# Designing a minibinder against a rhodanese-like protein

A tyrosine stands out at this binding site, set on a helix among leucines and alanines, with charged side chains nearby. It belongs to the target, a rhodanese-like protein from Desulfurobacteriaceae, or possibly one domain of it. All structures and binding changes here are computed predictions, not observations.

Target sequence: MLKEKIMKMDIEFLASGGHKIGVDKFIELWKSGKAIMLDVRFKEEVNLCSFNFGINIPLDQLPQNLDKIPKDKLVATFCPEKIRATLAYAYLISEGFENVKILATSAADLADKIRPGLIRKLKESDR

Starting binder, 88 residues: HKKKSSKSSKKKAEAFQKLVRLMTRFERGEISPYNEKANKEMEKLLKELGPIARVLAILLKAEEAEDYSKKDSKFFKLFLKVFKKMKN

Co-folded model of the target and the binder:
Amino acid sequence: MLKEKIMKMDIEFLASGGHKIGVDKFIELWKSGKAIMLDVRFKEEVNLCSFNFGINIPLDQLPQNLDKIPKDKLVATFCPEKIRATLAYAYLISEGFENVKILATSAADLADKIRPGLIRKLKESDR
Amino acid sequence: HKKKSSKSSKKKAEAFQKLVRLMTRFERGEISPYNEKANKEMEKLLKELGPIARVLAILLKAEEAEDYSKKDSKFFKLFLKVFKKMKN
Repeated sequence: MLKEKIMKMDIEFLASGGHKIGVDKFIELWKSGKAIMLDVRFKEEVNLCSFNFGINIPLDQLPQNLDKIPKDKLVATFCPEKIRATLAYAYLISEGFENVKILATSAADLADKIRPGLIRKLKESDR
Repeated sequence: HKKKSSKSSKKKAEAFQKLVRLMTRFERGEISPYNEKANKEMEKLLKELGPIARVLAILLKAEEAEDYSKKDSKFFKLFLKVFKKMKN
């Protein structure tokens, strides 16, 4: 229940970063098929700069699109300024998602991590 | 069981969407932090969100502590101010 999840959000949980995931760890899990990114930016933002780590659901449309979010993978919420990702995280927790974290990265840092690694991954899957 | 969950979930969903729209208006500079209508709307939304409001307050305070520039965010300030008032 949501009350039980709130009671587990103590100082130790937050100080240890239990609600967040770093970009290096996220990419590791994504490569193994164990994580996806939930990009909560507006569609216009995604049209200008798209990341191919999962799905885009603009934050104001999140409540009506929960059926698009897998429950058997880690869901890493993303936006460049963190606040929208934080709102998405809290909402998903309240809807019973158990495996969700806030992706602690900027759009620039994320882009720097994927250029050569994505190319290698695509070539490996061809084998 | 689904009907009760569906009704509560719909009310929560609507409150969440309104909170997101209110946040967006603050980020765009469309609302003054002294706007009485915004203060009352925030109070209504936090009441309708129920336990989620506490989760958000905890997370927003943690974000504020990690990034001092967030101390001046009009949305953060209004949210935390209204949340504290409701606890009393």

The tyrosine is target Y91, and binder K12 and F16 rest against it. The binder engages mainly through helices 1 and 3. Every mutation is made in the binder and judged against the running best, initially the starting sequence.

## Design 1

Problem: What does S9->R + K12->R + Y68->H do?

Solution: It is predicted to be tolerated, with no gain, so the start remains the running best. Binder R9 forms a salt bridge with target E95, which serine only grazed. Binder R12 keeps lysine's bridge to E95 but loses its contacts with target Y91 and S94. Position 68 makes no steady contact.

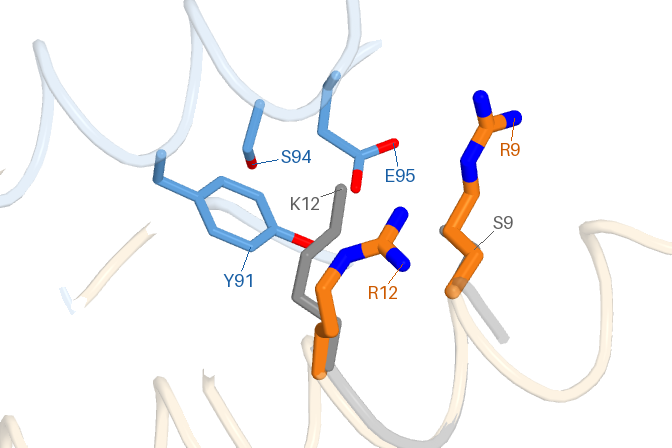
K12->R and S9->R near target Y91, S94 and E95, with old side chains gray, new ones orange and target residues blue. Here and below, any dashes link polar atoms that lie close in one sampled model; the text follows the consensus of the predictions, so the two can differ.

## Design 2

Problem: How does S9->R fare alone?

Solution: Predicted binding is essentially unchanged, and the mutation is not kept. Arginine again reaches target E95. Binder K12 already pairs with that glutamate, so another positive charge may add little.

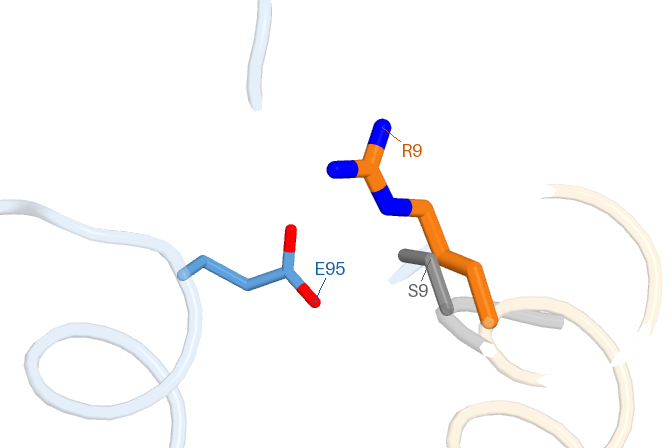
S9->R beside target E95.

## Design 3

Problem: What follows from S9->R + I52->L + Y68->H?

Solution: This design is predicted to bind better and becomes the running best, carrying all three mutations forward. In helix 3, binder I52 lay against target S94, whereas L52 meets A90 and Y91, plausibly a good nonpolar match. Binder R9 bridges to target E95, H68 has no steady contact, and binder E63 gains a salt bridge with target K82. Leucine is untested alone, so the credit belongs to the combination.

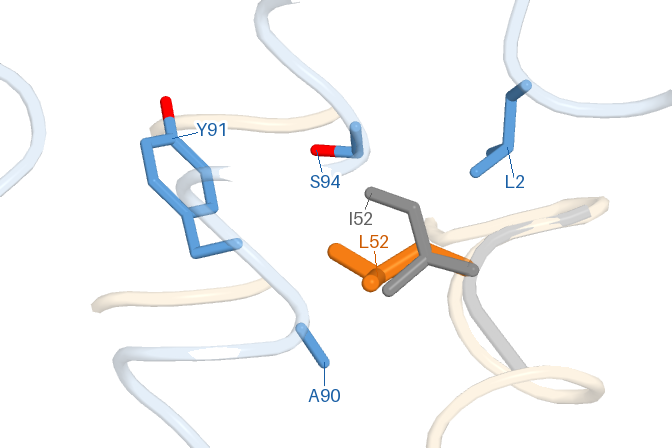
I52->L among target L2, A90, Y91 and S94.

## Design 4

Problem: Does K3->E change anything?

Solution: The charge reversal is computed to be neutral and is dropped. Neither side chain in this binder loop holds a steady contact with the target.

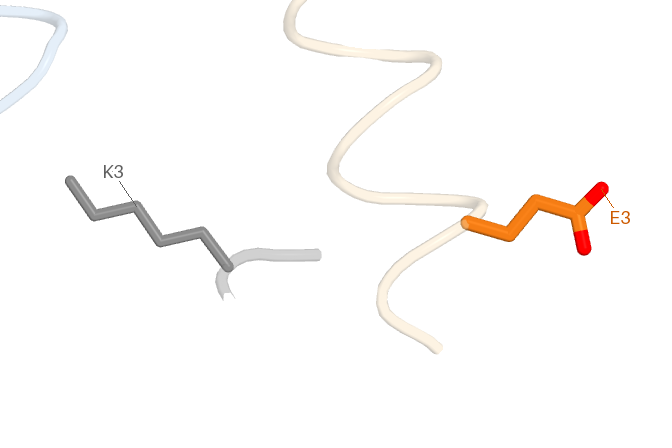
K3->E, with the old binder overlaid on the new pose and no target residue close enough to draw.

## Design 5

Problem: What comes of K11->R + P51->F + V55->L?

Solution: The set is predicted to be tolerated but does not displace the running best. In helix 3, F51 extends proline's contact with target L2 to K3 and I6. Binder L55 trades target L2 for I93, keeping I6, M9 and A90. Position 11 stays clear of the target. This largely nonpolar patch appears to accept extra bulk without rewarding it.

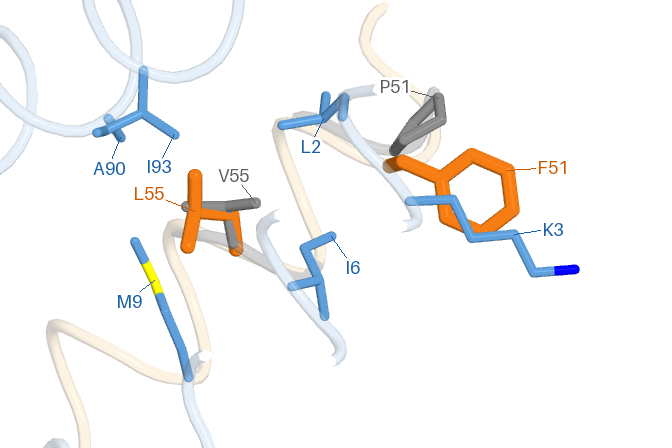
V55->L and P51->F with target L2, K3, I6, M9, A90 and I93.

## Design 6

Problem: How does K7->A + K12->R + P51->L compare?

Solution: It is predicted to bind about equally well and is set aside. Binder R12 again keeps target E95 while giving up Y91 and S94. Binder L51 reaches target L2, K3 and I6, and position 7 has no steady partner. Losses and gains may cancel, or both may be small.

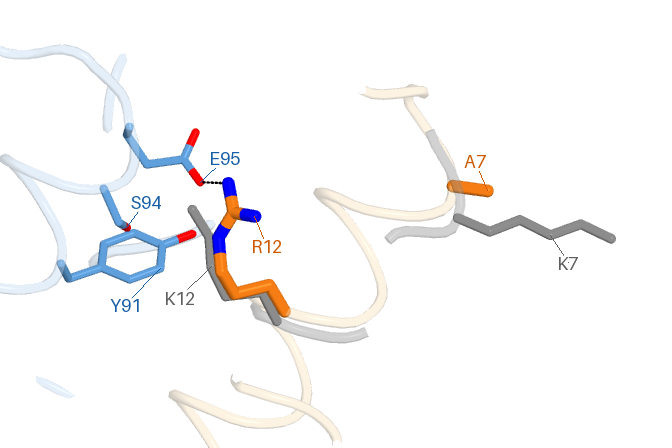
K12->R and K7->A, shown with target Y91, S94 and E95.

## Design 7

Problem: What is the effect of L52->K?

Solution: Lysine is predicted to be tolerated, though leucine stays. Binder K52 leaves target A90, still touches Y91, hydrogen-bonds to S94 and pairs with E95. Binder K12 meanwhile loses its Y91 contact and S94 hydrogen bonds, so one lysine seems to take over the other's job.

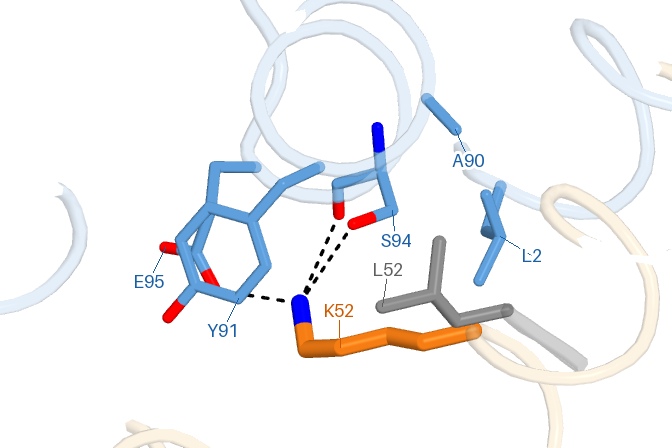
L52->K with target L2, A90, Y91, S94 and E95.

## Design 8

Problem: What does R21->E + L52->Q + L60->Q do?

Solution: It is predicted to bind far worse and is discarded. Binder Q52 retains target A90 and Y91 and adds S94. Binder positions 21 and 60 lose faint contacts with target D60 and T86, respectively. These changes hardly explain so large a drop. Replacing two leucines with polar glutamines may weaken nonpolar packing, but no mutation is isolated.

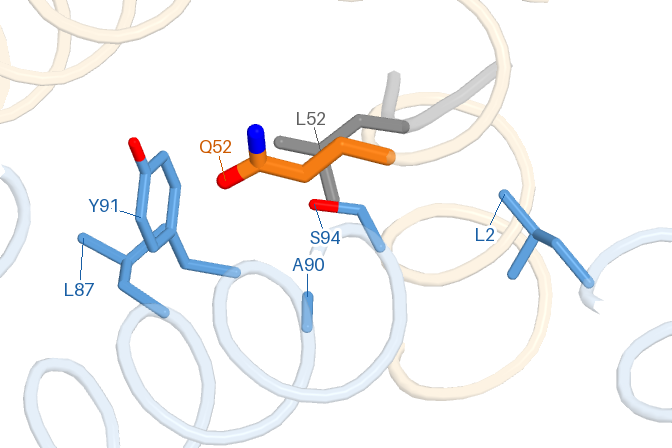
L52->Q with target L2, L87, A90, Y91 and S94.

## Design 9

Problem: How does E66->M fare?

Solution: The swap is computed to be neutral and is not retained. This binder loop residue exchanges a salt bridge with target K20 for nonpolar contact with A15, suggesting that the bridge is replaceable.

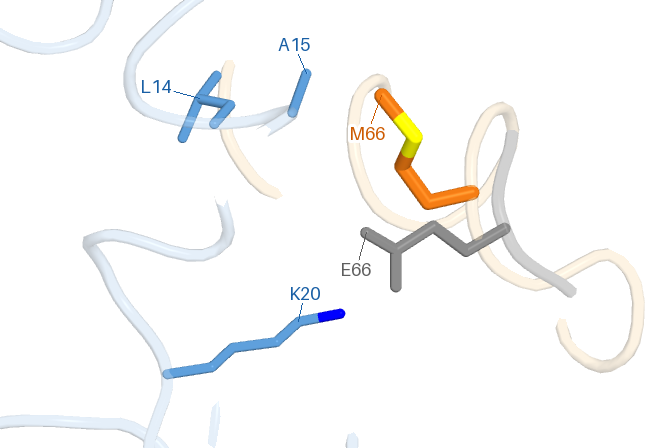
E66->M near target L14, A15 and K20.

## Design 10

Problem: What results from A13->F + I58->M + E66->W?

Solution: This is a poorer predicted binder, so the running best stands. Binder F13 sits on target P63 as alanine did, M58 firms up contact with target M9 and L14, and W66 leans on target K20 without a salt bridge. Binder Q17 loses P63, and binder V55 loses target L2. The bulky rings may disturb neighboring packing, though the cause is unresolved.

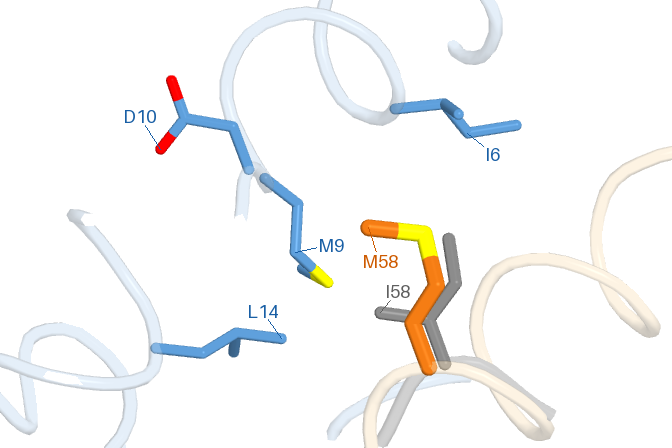
I58->M with target I6, M9, D10 and L14.

## Design 11

Problem: What about F16->L + L60->F + E66->D?

Solution: The combination is predicted to be damaging and is dropped. In helix 1, binder F16 spanned target L59, P63, L87 and Y91, while leucine reaches only P63 and Y91. Binder F60 gains packing against target T86 and L87, and D66 preserves the bridge to target K20. An underfilled hydrophobic hollow is a plausible cause, but the three mutations cannot be separated.

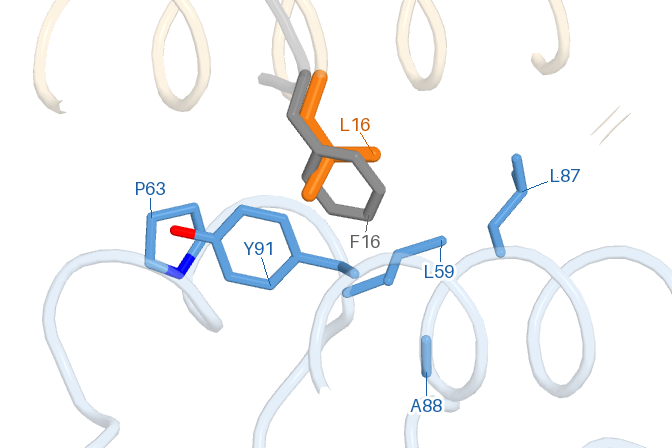
F16->L with target L59, P63, L87, A88 and Y91.

## Design 12

Problem: What happens with R9->L?

Solution: Leucine is predicted to be tolerated, without gain, and arginine stays. The salt bridge to target E95 fades to a glancing touch. As in Design 2, that pairing seems to matter little.

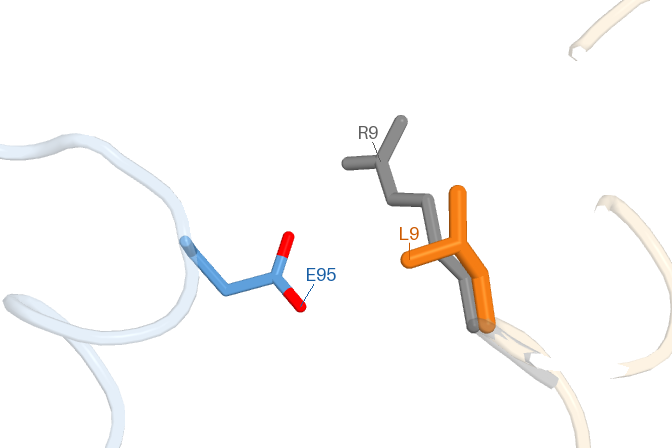
R9->L beside target E95.

## Design 13

Problem: How does F76->L compare?

Solution: It is predicted to be advantageous and joins the running best. Binder F76, in helix 5, touched target I83 at the start, but in this background neither it nor leucine makes steady contact. The contacts do not explain the gain, which might arise within the binder's own fold.

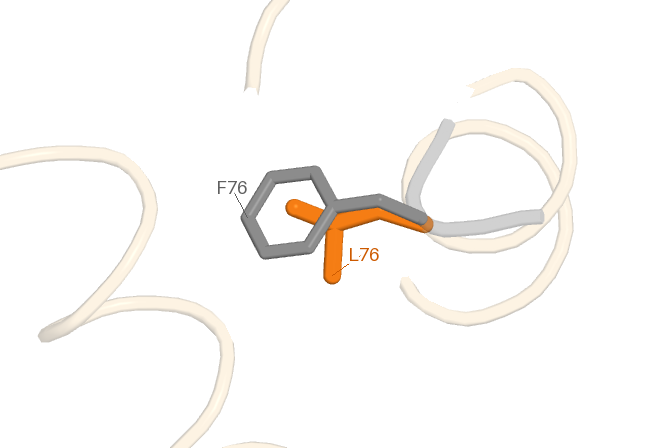
F76->L, with no target residue near enough to draw.

## Design 14

Problem: What does R21->E do alone?

Solution: Predicted binding holds level, and arginine is retained. In the running best, binder R21 forms a salt bridge with target D60, which glutamate cannot do. Its harmless loss suggests that Design 8 suffered from its other mutations or their combination, although the background differs.

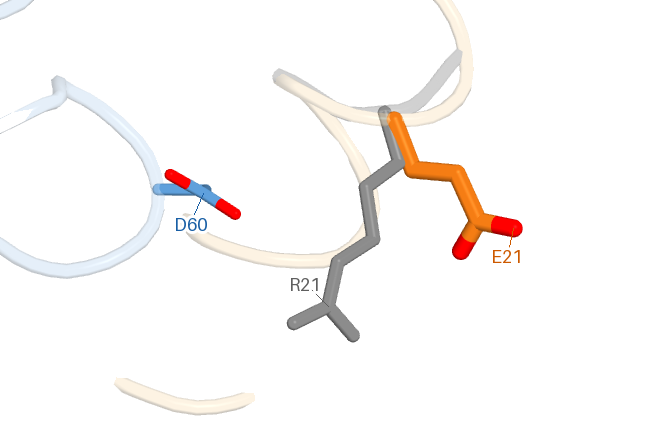
R21->E near target D60.

## Design 15

Problem: What follows from Q17->M?

Solution: Methionine is computed to be neutral and is not adopted. Binder Q17 hydrogen-bonds to target Q64 and the backbone of D60, and touches P63. Methionine lies against all three, so packing can apparently stand in for these hydrogen bonds.

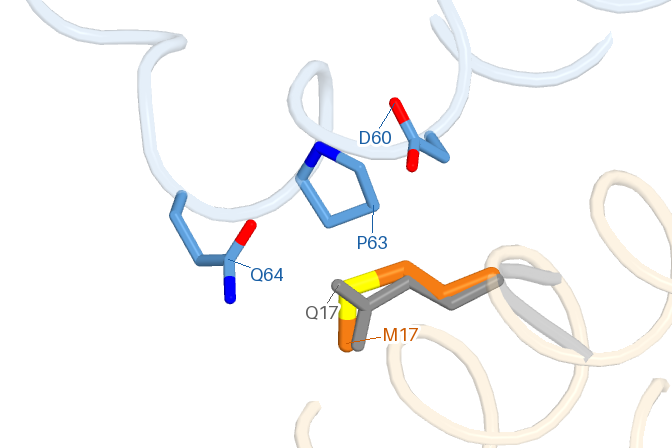
Q17->M with target D60, P63 and Q64.

## Design 16

Problem: How does R9->L + L52->R + K70->Q fare?

Solution: The set is computed to be unfavorable and is discarded. Binder L9 loses target E95. Binder R52 pairs with E95 but abandons target A90 and Y91, while binder K12 loses Y91 and its S94 hydrogen bonds. In helix 4, Q70 still bonds to the backbone of target E81 but leaves I83. Unlike in Design 7, neither position 12 nor 52 covers Y91, a possible but unproven cause.

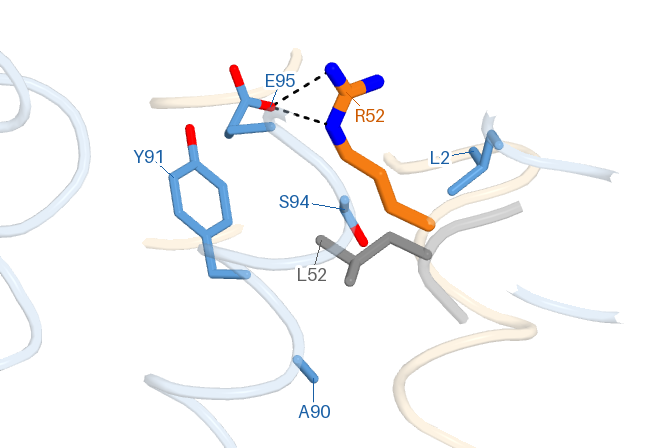
L52->R with target L2, A90, Y91, S94 and E95.

## Design 17

Problem: What comes of H1->Q + K4->R + P51->S?

Solution: These mutations are predicted to be tolerated, leaving the running best unchanged. Binder Q1 and R4 make no steady contact, and S51 touches target L2 as proline did. Position 51 appears to accept both small and large side chains.

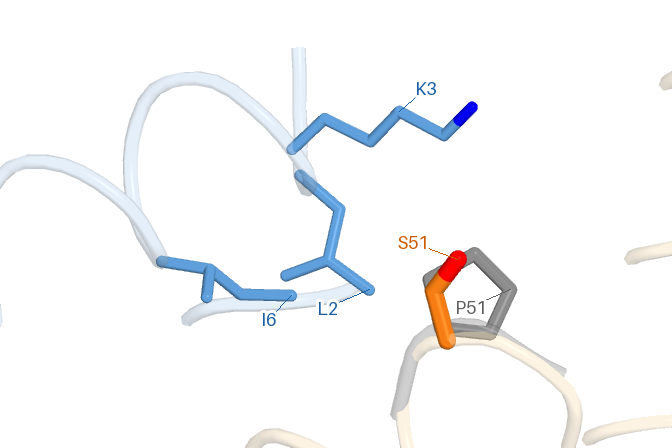
P51->S with target L2, K3 and I6.

## What the target wants

The best predicted binder is Design 13, which differs from the start by S9->R + I52->L + Y68->H + F76->L.

Final sequence: HKKKSSKSRKKKAEAFQKLVRLMTRFERGEISPYNEKANKEMEKLLKELGPLARVLAILLKAEEAEDHSKKDSKFLKLFLKVFKKMKN

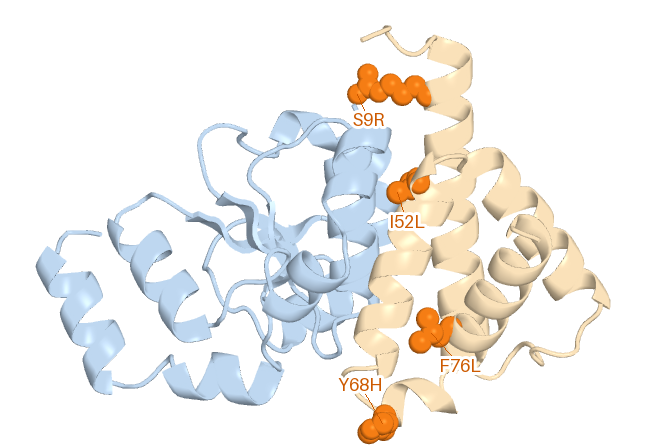
The final complex, with the target pale blue, the binder pale orange and side chains that differ from the start as orange spheres.

The predictions favor a nonpolar center. Binder F16 supplies a large ring against target L59, P63, L87 and Y91, and binder L52 covers target A90 and Y91. Binder V55, L56, L59 and L60 extend this aliphatic surface toward target I6, M9, L87 and Y89, though none was tested alone. Away from the interface, leucine is preferred to phenylalanine at binder position 76.

Polar contacts look more negotiable. Binder K12 pairs with target E95, E63 with target K20 and K82, and K70 bonds to the backbone of target E81. The salt bridges from binder positions 9, 21 and 66, and the hydrogen bonds from 17, can each go with little predicted cost.

The predictions caution against shrinking binder F16, placing glutamine at both 52 and 60, adding bulky rings at 13 and 66 together, or uncovering target Y91 at both 12 and 52. Each warning comes from combined mutations and remains an inference.